# Interface review of a nanobody against an SCP domain-containing protein

Target, an SCP domain-containing protein or one domain of it: MNAERGKAGCQALTLNPTLTKAAQAHSEDMAAHQNMSHTGSDGSSPGDRITRAGYTWSSYGENVAYGYGTAEQVMAAWMSSPGHRANILNCGFQEIGVGLAQPGSYWTQDFGTAR

Starting nanobody (VHH): EVQLVESGGGLVQAGESLRLSCAASGSTSSIFEMGWYRQPPGKQREGVAAISLFDLVSYAESVKGRFAISKANAKNTVYLQMNSLRPEDTAVYYCKVRTSRREYWGQGTQVTVSS

Folding the sequences together gives this model.
Amino acid sequence: MNAERGKAGCQALTLNPTLTKAAQAHSEDMAAHQNMSHTGSDGSSPGDRITRAGYTWSSYGENVAYGYGTAEQVMAAWMSSPGHRANILNCGFQEIGVGLAQPGSYWTQDFGTAR
Amino acid sequence: EVQLVESGGGLVQAGESLRLSCAASGSTSSIFEMGWYRQPPGKQREGVAAISLFDLVSYAESVKGRFAISKANAKNTVYLQMNSLRPEDTAVYYCKVRTSRREYWGQGTQVTVSS
């Protein structure tokens, strides 16, 4: 994560517990429904979820995936995907929350910049 | 399913260092975040430091620059290096791990910093 951002000239992302609460809840939602989506089962967007968790954002982003067994595997897949890579290499983001849930290995990255 | 063994606490004088260890055993392949919380006398438990997926870390503001979290993946062990200890760092320190299914807590180890 931060090694790839360093190559792009970005500051390191800091793990944020509020974004992690949102990311973990979304991973659990996707695993419970076996459905990978940026839209929650309640119709929520990533912005809705991180606001609901208590994060006051000026910008946000989200990457999701399923079925990867390791953090290295999912990171390689995201870096090979232009849309996902753009979130990881967005120098405007300052903070990140991460989630992983079973069954199905549902991963979530929620990126944010605080207001 | 996950057992945590904490060590390294004790009594030290202000300005000295301690290194806490937390070794995880059992179903450790699903652990994706390890960290430290503390409960000062008469106060609520508060987060100290965490290390998560993608080598992401966080620190409480009061410990930045003095404490360092690291992990040894091969040993499923997280460390907290506590330098420049102050009397206000006196607390019971708890290891916490997150898996894709639940959180686990250690029993705590006492750190006492005398002036």

The site spanned the target's strand residues I96, V98, L100 and W107, helix residues Q24, A71, V74, M75 and W78, and loop residues L15 and Q102. The binder reached its largely hydrophobic surface mainly through CDR2, with help from CDR1 and CDR3. Numbering is sequential along each chain, not by an antibody scheme.

All structures and outcomes here were computed at the binding interface, not measured. Each mutant was built on the running best, and its substitutions were kept only if it took over that role.

## 1. L53F/V57E/S100R

In CDR2, L53 lay against target V98 and W107, and V57 made a backbone hydrogen bond with target L15. S100 in CDR3 touched target L100, A101 and Q102.

Against the running best, this mutant was predicted to be far weaker. It had no reliable pose, so the contacts could not separate added bulk from added charge.

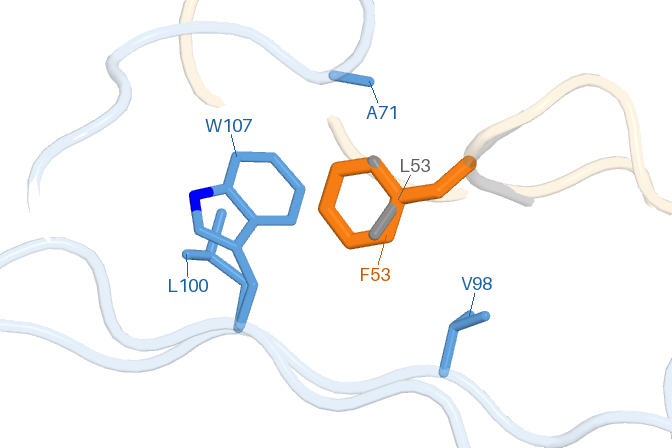
L53F, with the old side chain in gray, the new one in orange, and target A71, V98, L100 and W107 in blue. Only one of the repeated predictions is pictured each time, with dashes for its possible hydrogen bonds; the description keeps to bonds found in a majority of the models.

## 2. F32Y/S52D/V57T

F32 in CDR1 rested on target L100. In CDR2, S52 touched target L15 and V57 paired with its backbone.

Predicted affinity after F32Y/S52D/V57T was greatly reduced, and the binding mode was uncertain. A carboxylate beside the target's leucine may have been costly to strip of water.

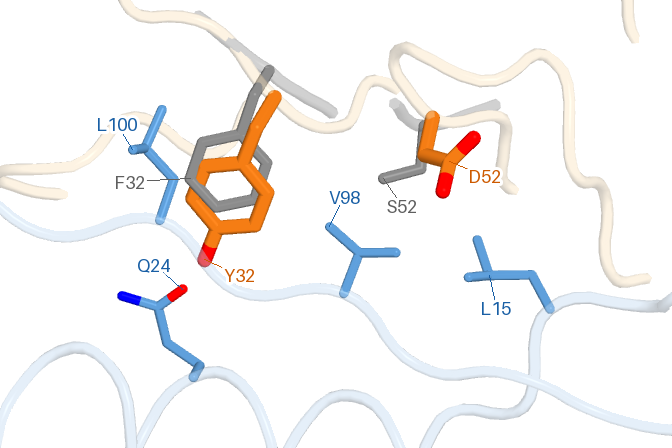
F32Y and S52D near target L15, Q24, V98 and L100.

## 3. L53R/L56F/S100E

Binder L53 contacted target V98 and W107, L56 covered target L15 and I96, and S100 met the target's L100–Q102 stretch.

This mutant was expected to bind much more loosely, and no dependable complex emerged. Arginine on a hydrophobic strand was a plausible liability, though not one tested alone.

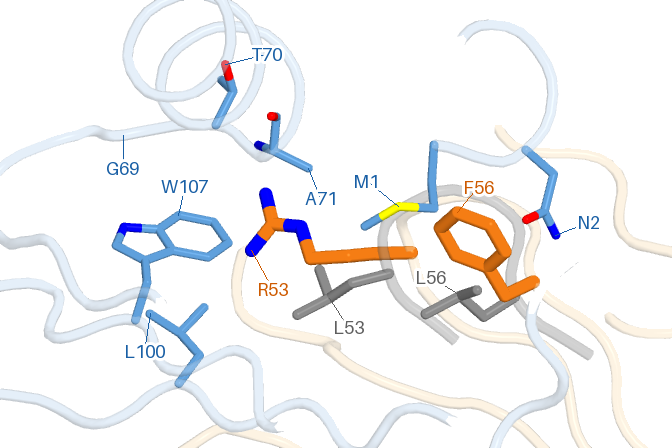
L56F and L53R, laid onto the earlier design's pose, near target M1, A71, L100 and W107.

## 4. S52I/R98E

Binder S52 sat against target L15, while R98 in CDR3 hydrogen-bonded to target Q24.

S52I/R98E seemed highly unfavorable to predicted binding, and the binder could not be placed with confidence. Isoleucine may have crowded position 52, and glutamate could not replace arginine as a hydrogen-bond donor. The starting design remained the running best.

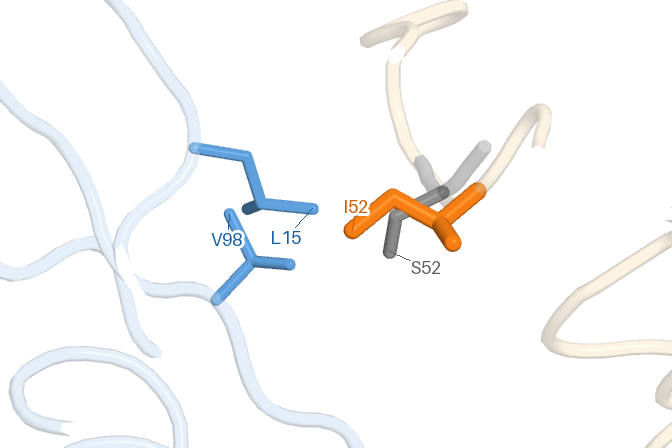
S52I beside target L15 and V98.

## 5. F54W/V57T

Binder F54 occupied a pocket formed by target A71, V74, M75, W78, V98 and W107. V57 held the backbone pairing with target L15.

With F54W/V57T, the nanobody became a tighter binder in the model, and this mutant became the running best. W54 gave up target W107 but reached M1 and Q109 and hydrogen-bonded to the A71 backbone. T57 kept the pairing, while binder R98 lost its bond to target Q24. The indole's reach may have helped, as may threonine, which suits an extended backbone and is more polar than valine.

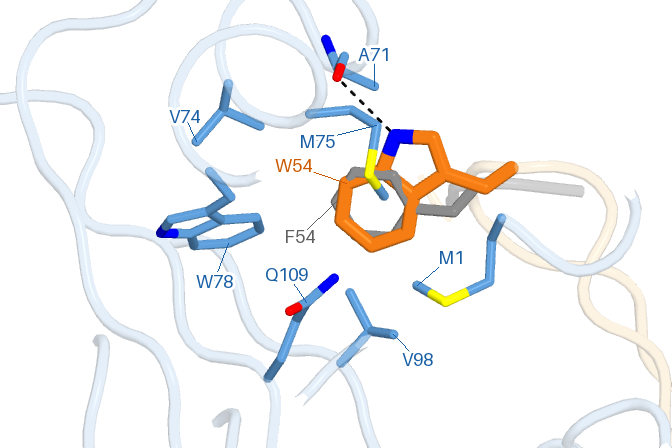
F54W among target M1, A71, V74, M75, W78, V98 and Q109.

## 6. F32M/R98Q

Binder F32 leaned on target L100, and R98 now only grazed target T20 and Q24.

Relative to the running best, F32M/R98Q was computed to be weaker. M32 touched target G99 and L100, and W54 picked up target W107. However, Q98 found no lasting partner, and binder S100 left target L100 and A101. That retreat of CDR3 may have outweighed the gains.

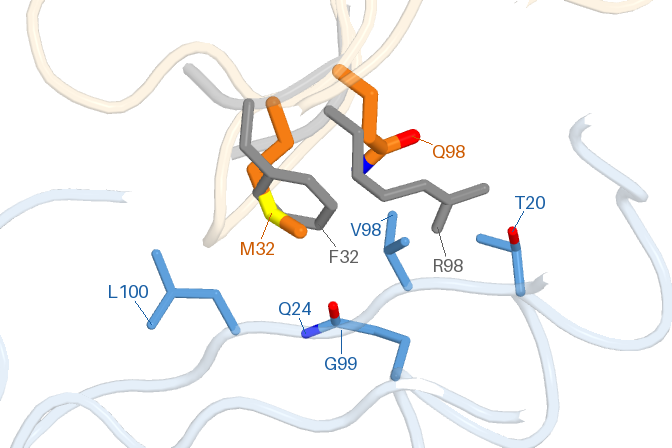
F32M and R98Q near target T20, Q24, V98, G99 and L100.

## 7. W54I/L56V/T57L

All three lay in CDR2: W54 in the pocket, L56 over target L15 and I96, and T57 along the L15 backbone.

Modelled affinity after these substitutions fell sharply, with no credible pose. Isoleucine probably underfilled a pocket that had held an aromatic ring, but the other changes may have contributed.

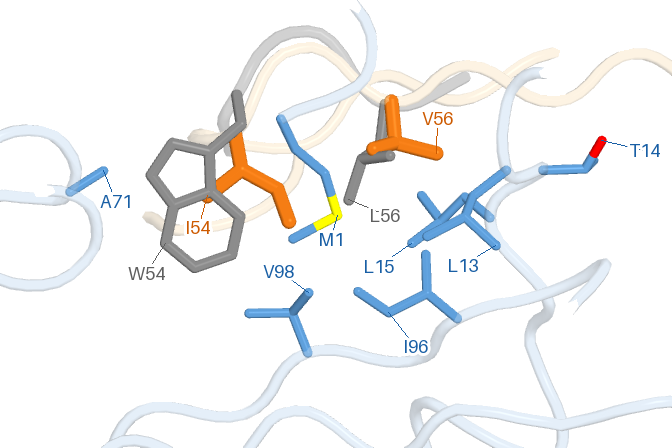
W54I and L56V near target M1, L15, A71, I96 and V98.

## 8. F32Y/W54F

Binder F32 contacted target L100, and W54 filled the pocket, bonded to the target's A71 backbone.

This mutant was predicted to hold the target far more loosely. F54 regained target W107 but lacked that bond and the reach to M1 and Q109, although L56 now touched target M1. Y32 moved to target Q24, and both it and binder S100 were off target L100. Those losses may have added up.

Mutant 2 differed from this one only by S52D and had lacked a reliable pose, which suggested that aspartate there was disruptive.

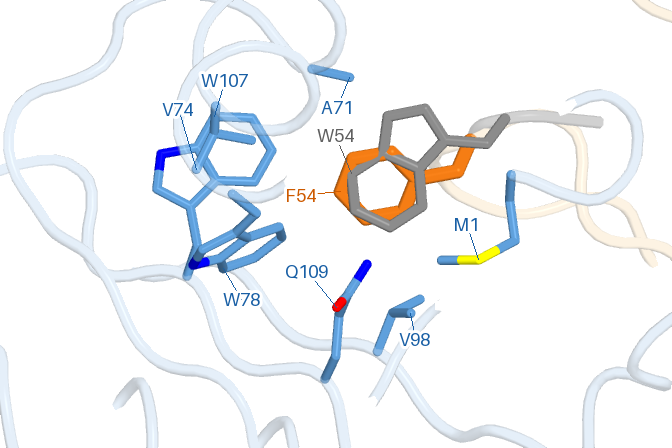
W54F among target M1, A71, V74, W78, V98, W107 and Q109.

## 9. L56W/S58Y/R98T

Binder L56 and S58 both touched target L15, with L56 also on I96. R98 brushed target T20 and Q24.

In the model, L56W/S58Y/R98T appeared strongly unfavorable to binding, leaving the pose unresolved. Two large rings may not have fitted around target L15.

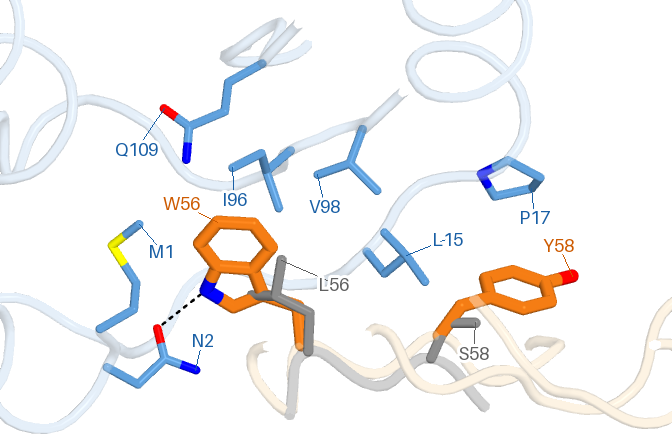
L56W and S58Y near target M1, L15, P17, I96 and V98.

## 10. S52A/W54F/L56V

Binder S52 and L56 flanked target L15, with L56 extending to I96, and W54 sat in the pocket.

Once these were introduced, the nanobody was predicted to be a tighter binder, and the mutant became the running best, retaining T57. A52 stayed on target L15, V56 added M1, and F54 reached M1, W107 and Q109 along with the pocket's core. Binder E33 gained target L15 and L53 gained target L100, which binder F32 and S100 let go, F32 moving to T20.

W54F had also appeared in the much weaker mutant 8, so context evidently mattered. Small nonpolar residues at 52 and 56 may have let CDR2 seat more closely.

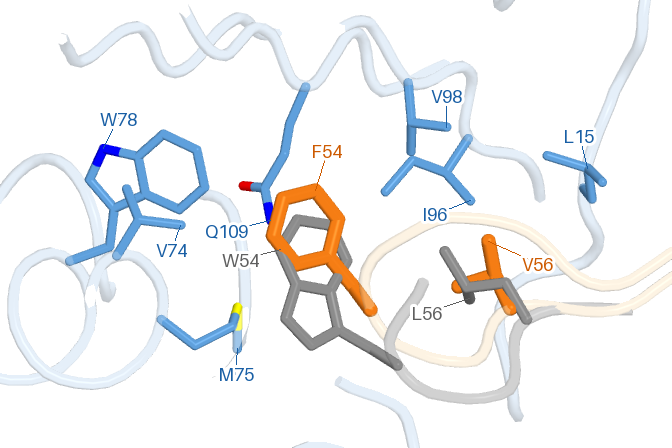
W54F and L56V near target L15, V74, M75, W78, I96 and V98.

## 11. E33I/V56L

E33 in CDR1 touched target L15, and V56 contacted target M1, L15 and I96.

E33I/V56L was predicted to be weaker than the running best. L56 kept the same partners, but I33 turned to target V98. Binder F32 shifted from target T20 to V98, G99 and L100, while L53 lost target V98 and L100. CDR1 may have displaced L53 from the strand, so extra hydrophobicity brought no benefit.

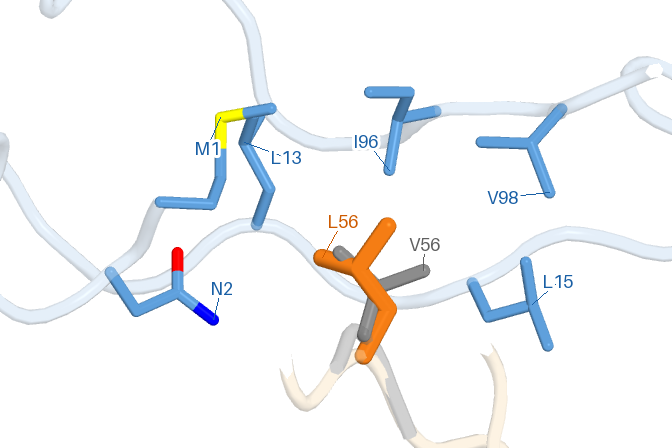
V56L near target M1, L13, L15, I96 and V98.

## 12. S30F/F54Y

S30 in CDR1 skimmed target L100 and Q102, and F54 filled the pocket.

Computed affinity after S30F/F54Y was much reduced. F30 settled on target Q102, but Y54 lost target V74 and W107, and binder L53 lost target L100. The hydroxyl probably suited the nonpolar pocket poorly, although S30F could have shared the blame.

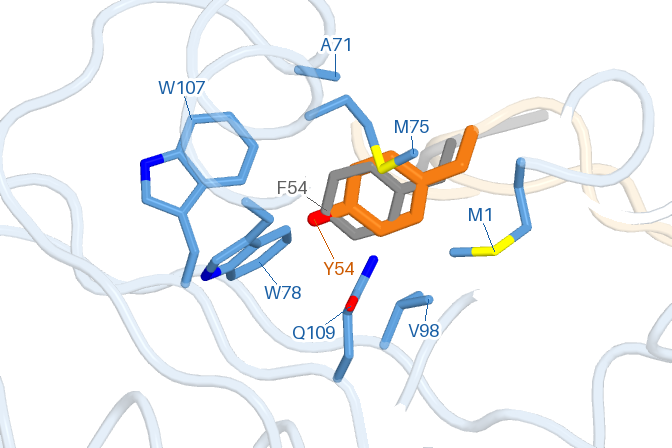
F54Y among target M1, A71, M75, W78, V98 and W107.

## 13. L53M/S100D

Binder L53 lay across target V98, G99, L100 and W107. Binder S100 had only glancing contact with target Q24, E28, L100 and A101.

This mutant was modelled as binding far more loosely. M53 kept the same partners and D100 remained marginal, while binder F32 lost target T20 and F54 lost target M1. These modest shifts did not explain so large a drop.

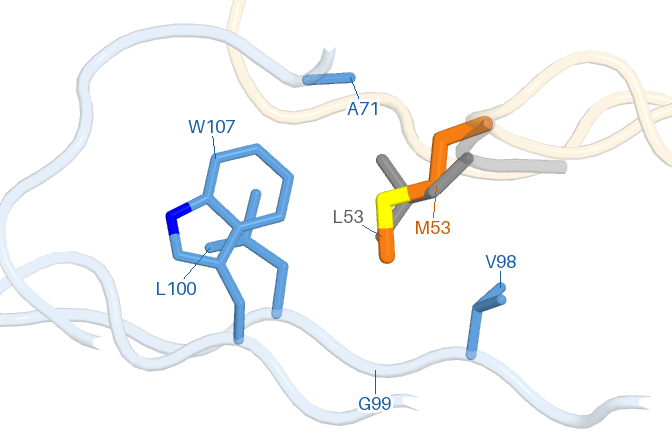
L53M beside target A71, V98, G99, L100 and W107.

## 14. S58I/R98H/S100F

Binder S58 rested on target L15. In CDR3, R98 grazed target T20, and S100 hovered near target Q24, E28, L100 and A101.

The combination looked very unfavorable to predicted binding. F100 reached target Q24, but H98 had no stable contact and I58 scarcely met target L15. Binder F32, L53 and V56 lost target Q24, L100 and M1, respectively. The new ring at 100 may have displaced F32 and unsettled the interface.

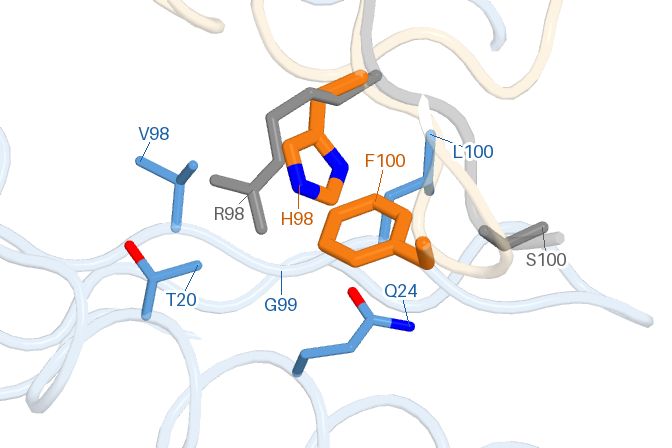
S100F and R98H, with the old binder laid onto the new pose, near target T20, Q24, V98 and L100.

## 15. F32Y/S100D

Binder F32 lay against target T20 and Q24, and S100 was still only loosely engaged.

With F32Y/S100D, the nanobody became a tighter binder by prediction, and this mutant became the running best. Y32 kept both helix contacts. D100 settled on target A101 and hydrogen-bonded to the Q102 backbone, while the backbone of binder S29 also bonded to target Q102.

Tyrosine plausibly suited the polar helix face, and aspartate is a good acceptor for a backbone amide. Each had appeared in much weaker mutants, so the gain may have depended on their pairing or on the surrounding residues.

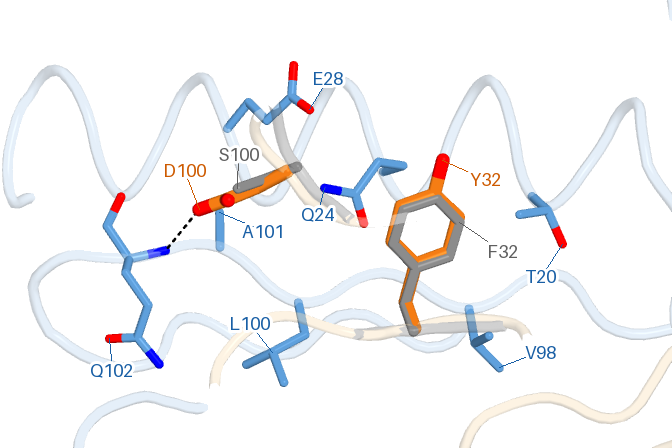
F32Y and S100D near target T20, Q24, L100, A101 and Q102.

## 16. I31V/Y32S/T57A

In CDR1, I31 brushed target L100 and Y32 covered target T20 and Q24. T57 paired with the target's L15 backbone.

Beside the running best, this mutant was expected to be far weaker. V31 and A57 behaved like their predecessors, but S32 only grazed the target, and binder L53 lost target G99. Removing the ring at 32 was the likeliest cause.

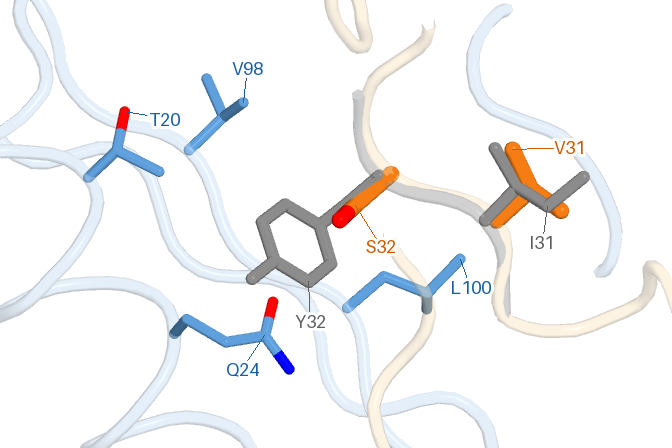
Y32S and I31V near target T20, Q24, V98 and L100.

## 17. I31V/Y32N/F54Y

Binder I31 lightly touched target L100, Y32 lay on target T20 and Q24, and F54 occupied the pocket.

Predicted affinity after I31V/Y32N/F54Y dropped steeply, and no trustworthy pose was found. The mutant combined two earlier suspects, loss of the ring at 32 and a hydroxyl in the pocket.

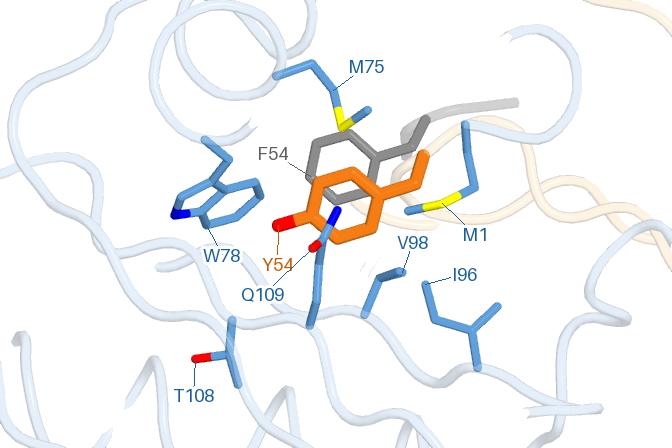
F54Y, laid onto the earlier design's pose, near target M1, M75, W78, V98 and Q109.

## 18. Y32F/L53M/T57S

Binder Y32 contacted target T20 and Q24, L53 spanned target V98–L100 and W107, and T57 bonded to the L15 backbone.

This mutant was computed to bind much more loosely. M53 and S57 kept their partners, but F32 retained only target Q24. Binder D100 left target A101, and hydrogen bonds from binder S29 to target Q102 and framework N73 to target E72 disappeared. As in mutant 13, methionine preserved local contacts while others failed, hinting that leucine's branched shape helped set the pose.

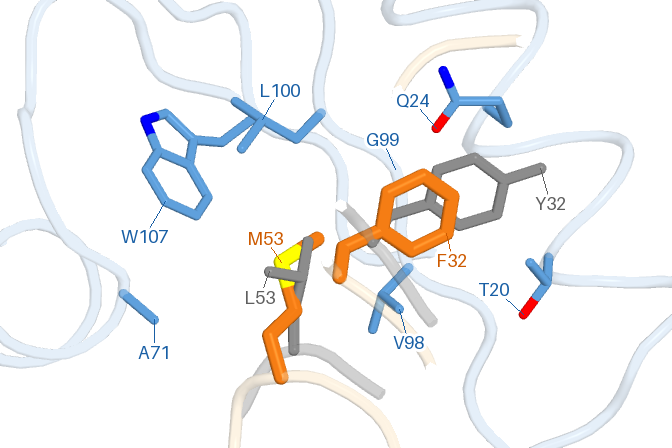
L53M and Y32F near target T20, Q24, V98, L100 and W107.

## What the target wants

The best design overall was mutant 15: EVQLVESGGGLVQAGESLRLSCAASGSTSSIYEMGWYRQPPGKQREGVAAIALFDVTSYAESVKGRFAISKANAKNTVYLQMNSLRPEDTAVYYCKVRTDRREYWGQGTQVTVSS

It carried F32Y/S52A/L56V/V57T/S100D, had a confidently modelled interface, and was predicted to bind far better than the start.

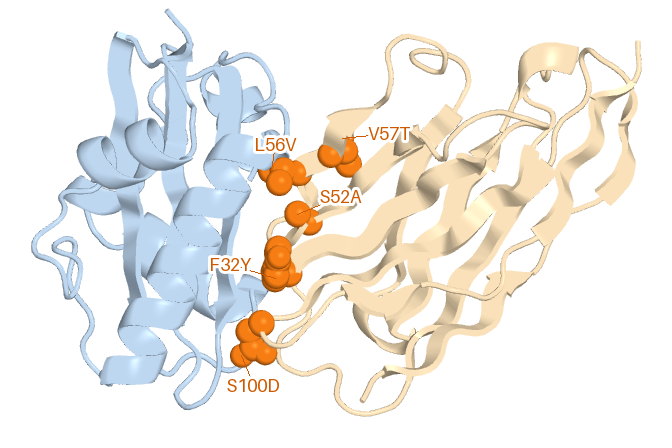
The final complex, with the target in pale blue, the binder in pale orange, and side chains that differ from the start as orange spheres.

The predictions favored a compact, hydrophobic CDR2. Binder position 54 suited phenylalanine, or tryptophan in an earlier context, in the pocket around target V74, M75 and W78. Leucine at 53 covered the target's V98–L100 strand and W107. Around target L15, the preferred set was binder A52, V56, E33 and S58, with T57 making the backbone pairing.

At the polar rim, they favored binder Y32 against target T20 and Q24, together with D100 bonding to the target's Q102 backbone.

They disfavored mutants with charge at binder 52 or 53, bulk at 52, 56 or 58, tyrosine or isoleucine at 54, or a non-aromatic residue at 32. Every mutant that replaced binder L53 or R98 also fared worse. Because substitutions always came in groups, these preferences are best treated as dependent on context.